User: A binder for this site on the CoA-binding protein from a Chloroflexota bacterium faces a mixed, largely helical surface, where greasy side chains that favor burial lie beside charges that need water or a polar partner. How does a nanobody handle both?

The target sequence is: MSTLGVILQDLARDFLAQKRIAIVGVTRDEKGWGRTLYDEFKKRGYDTYAINPARALPKIQCYGSLRELPMKPDGVLLAVPPNVTDQVVREIAELGIPRVWMHRSGGAGAVSEAAIQFCREKNIAVVYGVCPFMYLQPQGFGHKLHYTFAKWFGALPQGA

The starting nanobody, numbered sequentially rather than by an antibody scheme, is: EVQLVESGGGLVQPGGSLRLSCVGSGRTFSKYFMGWYRQAPGQEPEFLARITDSGYTFYADSVKGRFTISRDLAKSTVYLQMDYLKPEDTAVYYCNAVSPTTLTEAWGQGTQVTVSS

Co-folded model of the target and the binder:
Amino acid sequence: MSTLGVILQDLARDFLAQKRIAIVGVTRDEKGWGRTLYDEFKKRGYDTYAINPARALPKIQCYGSLRELPMKPDGVLLAVPPNVTDQVVREIAELGIPRVWMHRSGGAGAVSEAAIQFCREKNIAVVYGVCPFMYLQPQGFGHKLHYTFAKWFGALPQGA
Amino acid sequence: EVQLVESGGGLVQPGGSLRLSCVGSGRTFSKYFMGWYRQAPGQEPEFLARITDSGYTFYADSVKGRFTISRDLAKSTVYLQMDYLKPEDTAVYYCNAVSPTTLTEAWGQGTQVTVSS
Repeated sequence: MSTLGVILQDLARDFLAQKRIAIVGVTRDEKGWGRTLYDEFKKRGYDTYAINPARALPKIQCYGSLRELPMKPDGVLLAVPPNVTDQVVREIAELGIPRVWMHRSGGAGAVSEAAIQFCREKNIAVVYGVCPFMYLQPQGFGHKLHYTFAKWFGALPQGA
Repeated sequence: EVQLVESGGGLVQPGGSLRLSCVGSGRTFSKYFMGWYRQAPGQEPEFLARITDSGYTFYADSVKGRFTISRDLAKSTVYLQMDYLKPEDTAVYYCNAVSPTTLTEAWGQGTQVTVSS
């Protein structure tokens, strides 16, 4: 009846229904995915926290790590390479954060199979291999095109 | 391991309403995503509605505005309220539970809904 892809859609919708979201991988690159995600989540009214070890980003408050956040987030969105994902999911587990989204818009993105397995062992709900914009209400024509291209070129998660 | 039992199916006239119930066994009912699917003979199963462990609900476009999922955690029960029923709603309706962390599923046995004059 259900496939992994259907279950991942349910998890994605649940993640996006939360209020406090931390985004790891927000950098100085205003056109990078981390910054794009941060700006969009802020615009949509989420309590959005930028995580960057440098702690210094133009025009946005950021924190050096998840441990520095004033309140535990409901979920963490990873816009980092997979080897960084491996490190951050351990911190997520230590802090008892229940939800992780490993971003992907092309290539591997933030997805690490080892990190997925670690999250499952630690009872952390994991969304992987998709872009959050596919599940947010479209507010611009470009988001529809991105979803279409991602599906066409195989960026969406494969079924079990 | 959660076990699910649906009830409330039956025969109803077009335009009528019906409420399905799904009772879950087990102490962790609140930790599951609960949902409803249906399958008519010779058709693929169709997702209808979901309620997540945080209480967020969403629906298939085909039933949005007519069907409502809800739950009563004290009774370990999830409901599907179906309004403005049509003959094409005729199907076996299944309750479903999914663990959001292990991705394991449980299904009920199904309950028949028939919409006919």

Reply: None of these binders has been made or tested; all structures and binding effects are predictions.

In the binder's CDR2, R50 forms a salt bridge with target D10, T52 hydrogen-bonds to target D14, and S54 to target D14 and Q18. Binder F33, Y56 and F58 lie against the same helix, while CDR3 reaches target I7, N123 and I124. This design is the first incumbent, the best so far, which each step modifies and is compared with.

User: Do Y56->H and V98->P together hurt or help binding?

Reply: They are predicted to hurt badly. Binder Y56 covers target R13 and A17, and V98 in CDR3 rests on target I7. The variant has no reliable pose. A smaller ring or proline's backbone constraint could be responsible.

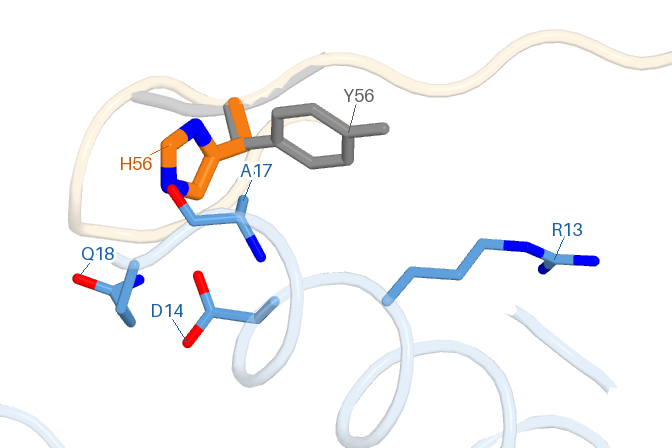
Y56->H is overlaid on the incumbent's pose near target R13 and A17, with the old side chain gray, the new one orange and target residues blue. In every panel, a dashed line is a polar contact in that particular model; a bond that most other predictions lack is treated as absent in the text.

User: Is P100->I better, worse or the same?

Reply: Far worse, by prediction. Binder P100 in CDR3 only grazes target L11 and A125, and the variant cannot be placed confidently. Contacts explain little here; proline may be holding the loop in shape.

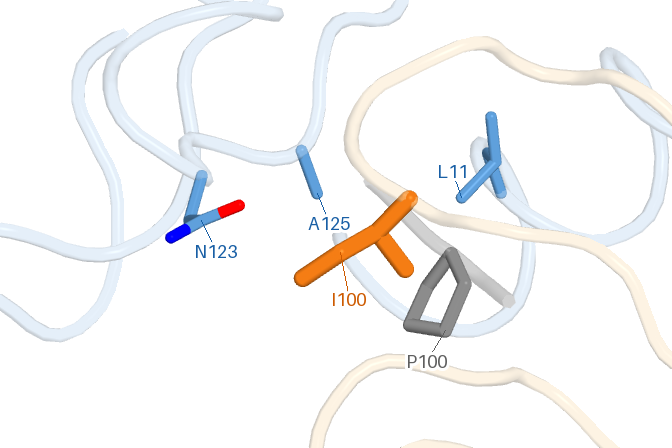
P100->I is shown near target L11, N123 and A125.

User: Would P100->L with E105->L hurt how the binder sticks?

Reply: Yes, the pair is predicted to hurt greatly. Binder E105 in CDR3 hydrogen-bonds to target S2 and touches target I7. No dependable pose emerges, but leucine can supply neither a polar side chain there nor proline's rigidity at 100.

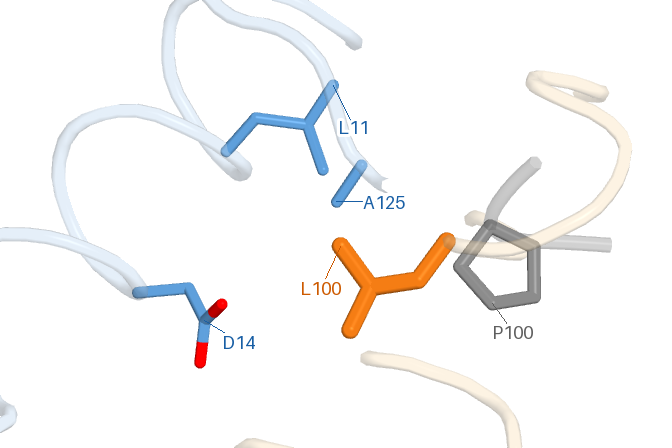
P100->L is shown near target L11, D14 and A125.

User: Any binding benefit from F58->L?

Reply: None; it is a large predicted liability. Binder F58 in CDR2 lies against target D10 and R13. Leucine's contacts are uncertain, but its result suggests that being hydrophobic is not enough beside these charged residues.

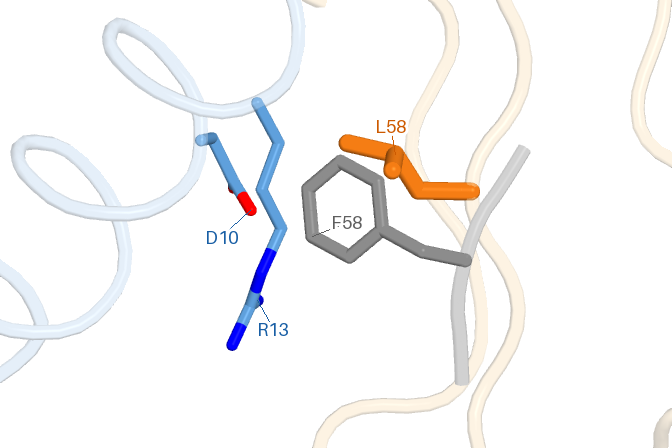
F58->L is shown beside target D10 and R13.

User: Would F58->M with T101->E be a step backward?

Reply: Yes, computed binding worsens sharply. The binder gives up its ring beside target D10 and R13, and adds charge where T101 in CDR3 meets target N123 and I124. The new arrangement is unresolved, and either mutation could be at fault.

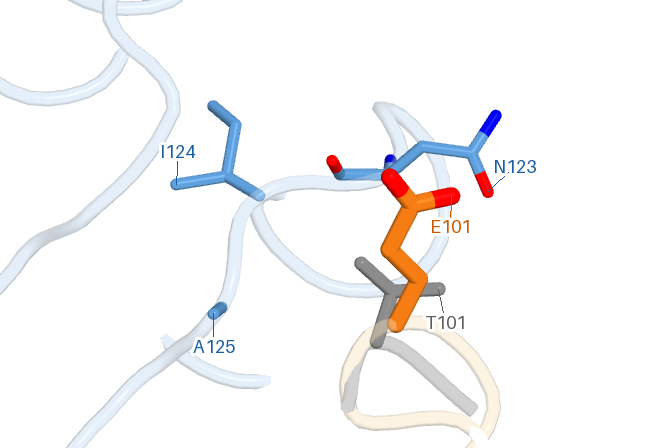
T101->E is overlaid on the incumbent's pose near target N123, I124 and A125.

User: True or false: F58->L with E105->N would cost some binding.

Reply: True, with a large predicted loss. Asparagine may be too short to reach target S2 and I7 as glutamate does, though there is no trustworthy pose to check. F58->L is already costly alone, so asparagine's share is unknown.

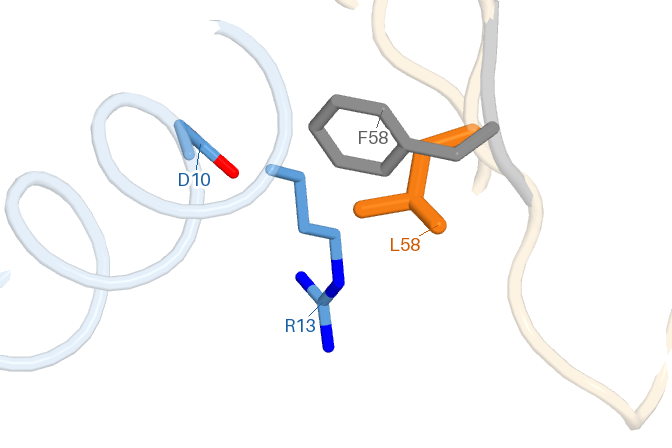
F58->L is overlaid on the incumbent's pose beside target D10 and R13.

User: Does T101->A hurt or help?

Reply: It hurts predicted binding, though less severely than the earlier mutations. The variant's placement is uncertain, but alanine probably offers too little surface to replace threonine against target N123 and I124.

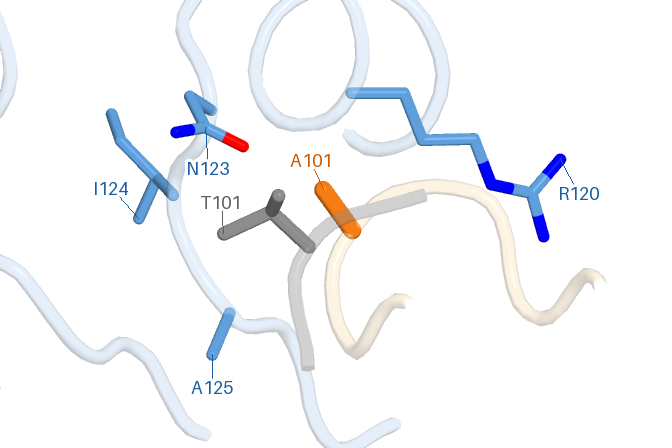
T101->A is shown near target R120, N123 and I124.

User: Is Y56->Q with F58->Y better, worse or the same as the incumbent?

Reply: Much worse in the predictions. Glutamine removes the ring over target R13 and A17, while tyrosine adds a hydroxyl to the ring beside target D10. Lost packing and crowding are both plausible, with no settled pose to distinguish them.

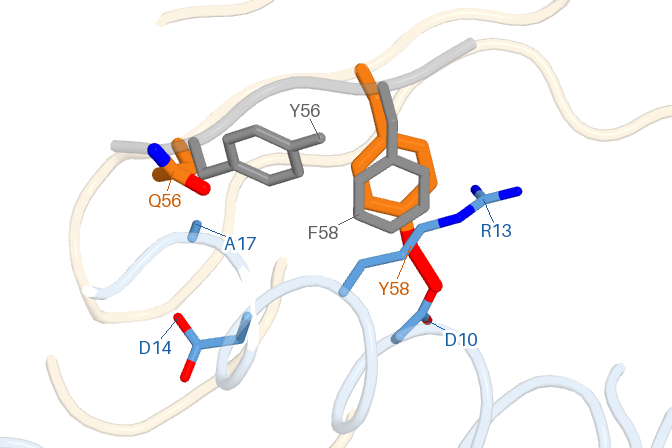
Y56->Q and F58->Y are shown with target D10, R13, D14 and A17.

User: Would S54->Q with V98->M hurt how it sticks?

Reply: Yes, it is expected to hurt a lot. Binder S54 hydrogen-bonds to target D14 and Q18, and binder V98 sits against target I7. Longer side chains may not fit these spots, although their contacts cannot be assigned.

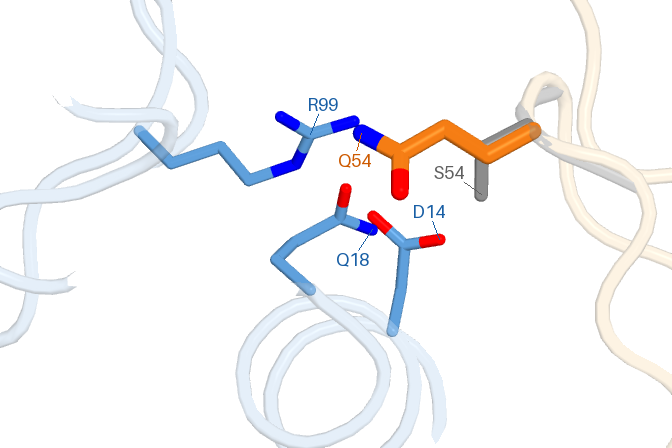
S54->Q is overlaid on the incumbent's pose near target D14, Q18 and R99.

User: Any benefit from F33->Y with F58->H?

Reply: Yes, a predicted benefit, making this the new incumbent. Binder Y33 in CDR1 keeps the packing against target D10, L11 and D14 and adds a hydrogen bond to D14. Binder H58 leaves target D10 but stays against target R13, now hydrogen-bonding to it. Elsewhere, binder F47 meets target V6, while binder Y37 and E105 lose their hydrogen bonds to target S2. Polar rings seem to suit this charged helix, though neither mutation can be credited alone.

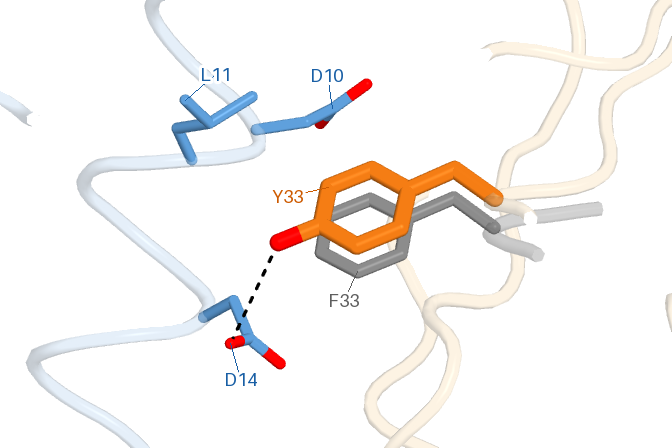
F33->Y is shown with target D10, L11 and D14.

User: Would K31->R with T101->V be a step backward?

Reply: No, a predicted step forward, and both join the incumbent. In CDR1, binder K31 has no steady contact, while R31 just brushes target P98 and N123. Binder T101, by now against target N123, I124 and A125, gives way to a valine against target R120 and N123. Valine keeps threonine's branched shape and may be easier to bury, but its effect is not isolated. Binder D53 also gains a salt bridge to target R99, and binder L103 reaches target G159, while binder H58 stops packing against target R13.

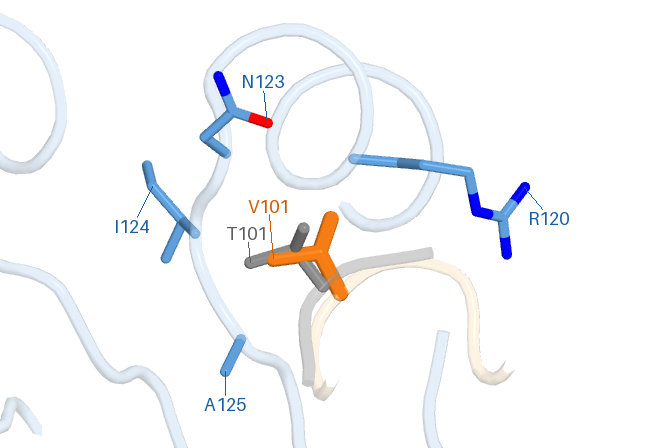
T101->V is shown with target R120, N123, I124 and A125.

User: True or false: Y56->D with V101->I would cost binding.

Reply: True, modelled binding drops steeply. Binder Y56 now covers target R13, D14 and A17, so aspartate would replace a broad ring with a negative charge near D14. Isoleucine might also crowd target R120 and N123. Without a credible pose, both remain inferences.

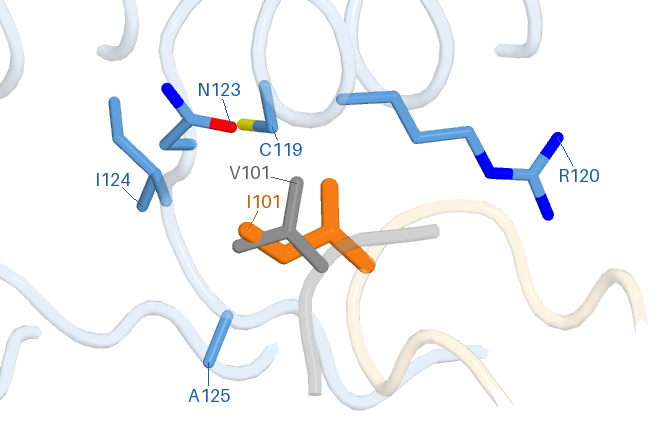
V101->I is shown near target R120, N123 and I124.

User: Do D53->V and E105->L hurt or help?

Reply: They hurt heavily, by prediction. Binder D53 in CDR2 sits near the like charge of target D14 but pairs with target R99, and binder E105 touches target I7. The new contacts are unclear; losing these interactions may outweigh any relief from repulsion.

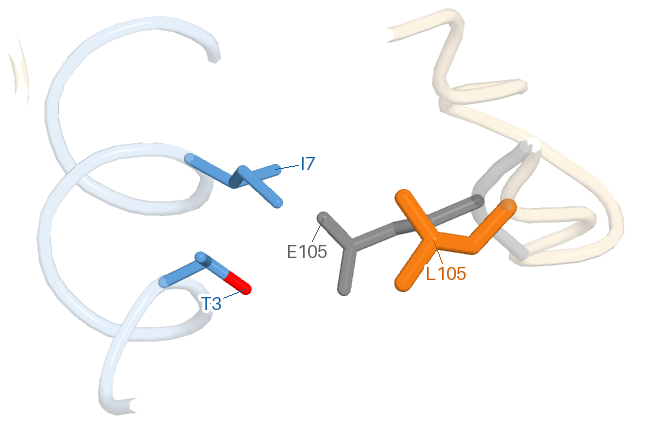
E105->L is overlaid on the incumbent's pose near target T3 and I7.

User: Is T57->L better, worse or the same?

Reply: Better in predicted binding, so it is carried forward. Neither side chain at this CDR2 position makes steady contact with the target, and the salt bridge from binder D53 to target R99 disappears. The contacts do not explain the gain.

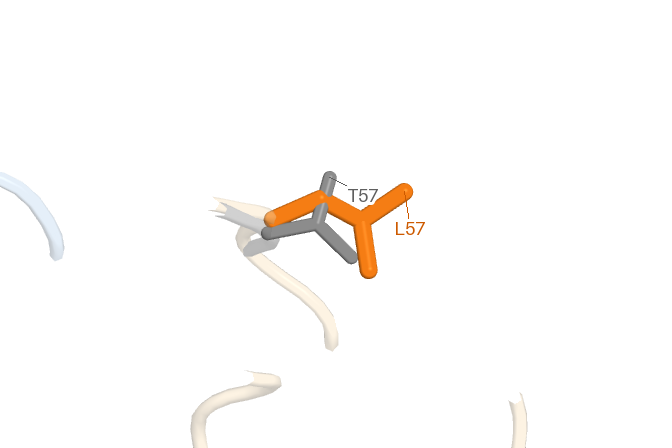
T57->L is shown, with no target residue close enough to draw.

User: Would Y56->D with V98->Y hurt how it sticks?

Reply: Yes, it is predicted to hurt severely. Aspartate again removes the ring over target R13, D14 and A17, and tyrosine may be too bulky where valine meets target I7. The variant lacks a convincing pose, and the incumbent stays.

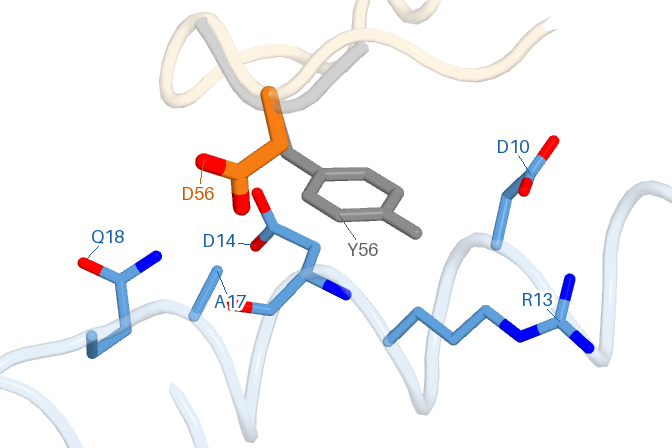
Y56->D is overlaid on the incumbent's pose near target R13, D14 and A17.

User: Which design is best overall?

Reply: The one carrying K31->R, F33->Y, T57->L, F58->H and T101->V. Its predicted binding is far better than the start's, and its interface is modelled confidently.

Its sequence is: EVQLVESGGGLVQPGGSLRLSCVGSGRTFSRYYMGWYRQAPGQEPEFLARITDSGYLHYADSVKGRFTISRDLAKSTVYLQMDYLKPEDTAVYYCNAVSPVTLTEAWGQGTQVTVSS

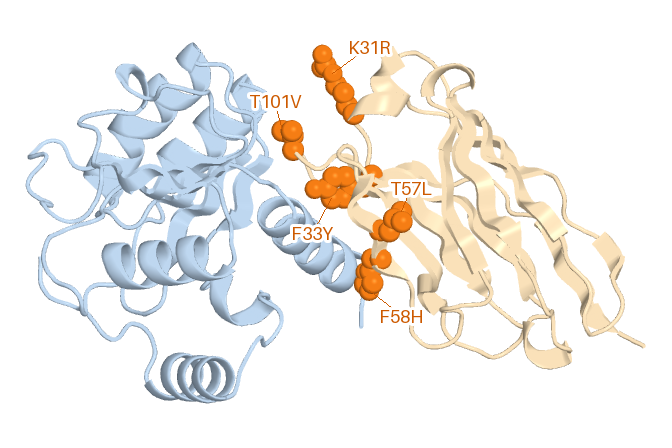
The final complex shows the target in pale blue, the binder in pale orange and side chains that differ from the start as orange spheres.

User: What does this target want from a binder?

Reply: The predictions favor polar rings and hydrogen bonds along the charged helix. Target D10 pairs with binder R50 and, in the final pose, H58. Target D14 takes hydrogen bonds from binder Y33, T52 and S54, while binder Y56 covers target R13, D14 and A17.

They also favor compact side chains in CDR3: V98 against target I7, V101 against target R120 and N123, and proline at 100. Framework aromatics complete the interface, with binder F47 on target V6 and binder Y37 and W107 on target T3. Leucine at binder 57 is favored for no evident reason.

The clearest things to avoid in the binder are isoleucine at 100, leucine at 58 and alanine at 101, each unfavorable alone. Replacing binder Y56, V98 or E105 also looks risky, though that evidence comes only from paired mutations.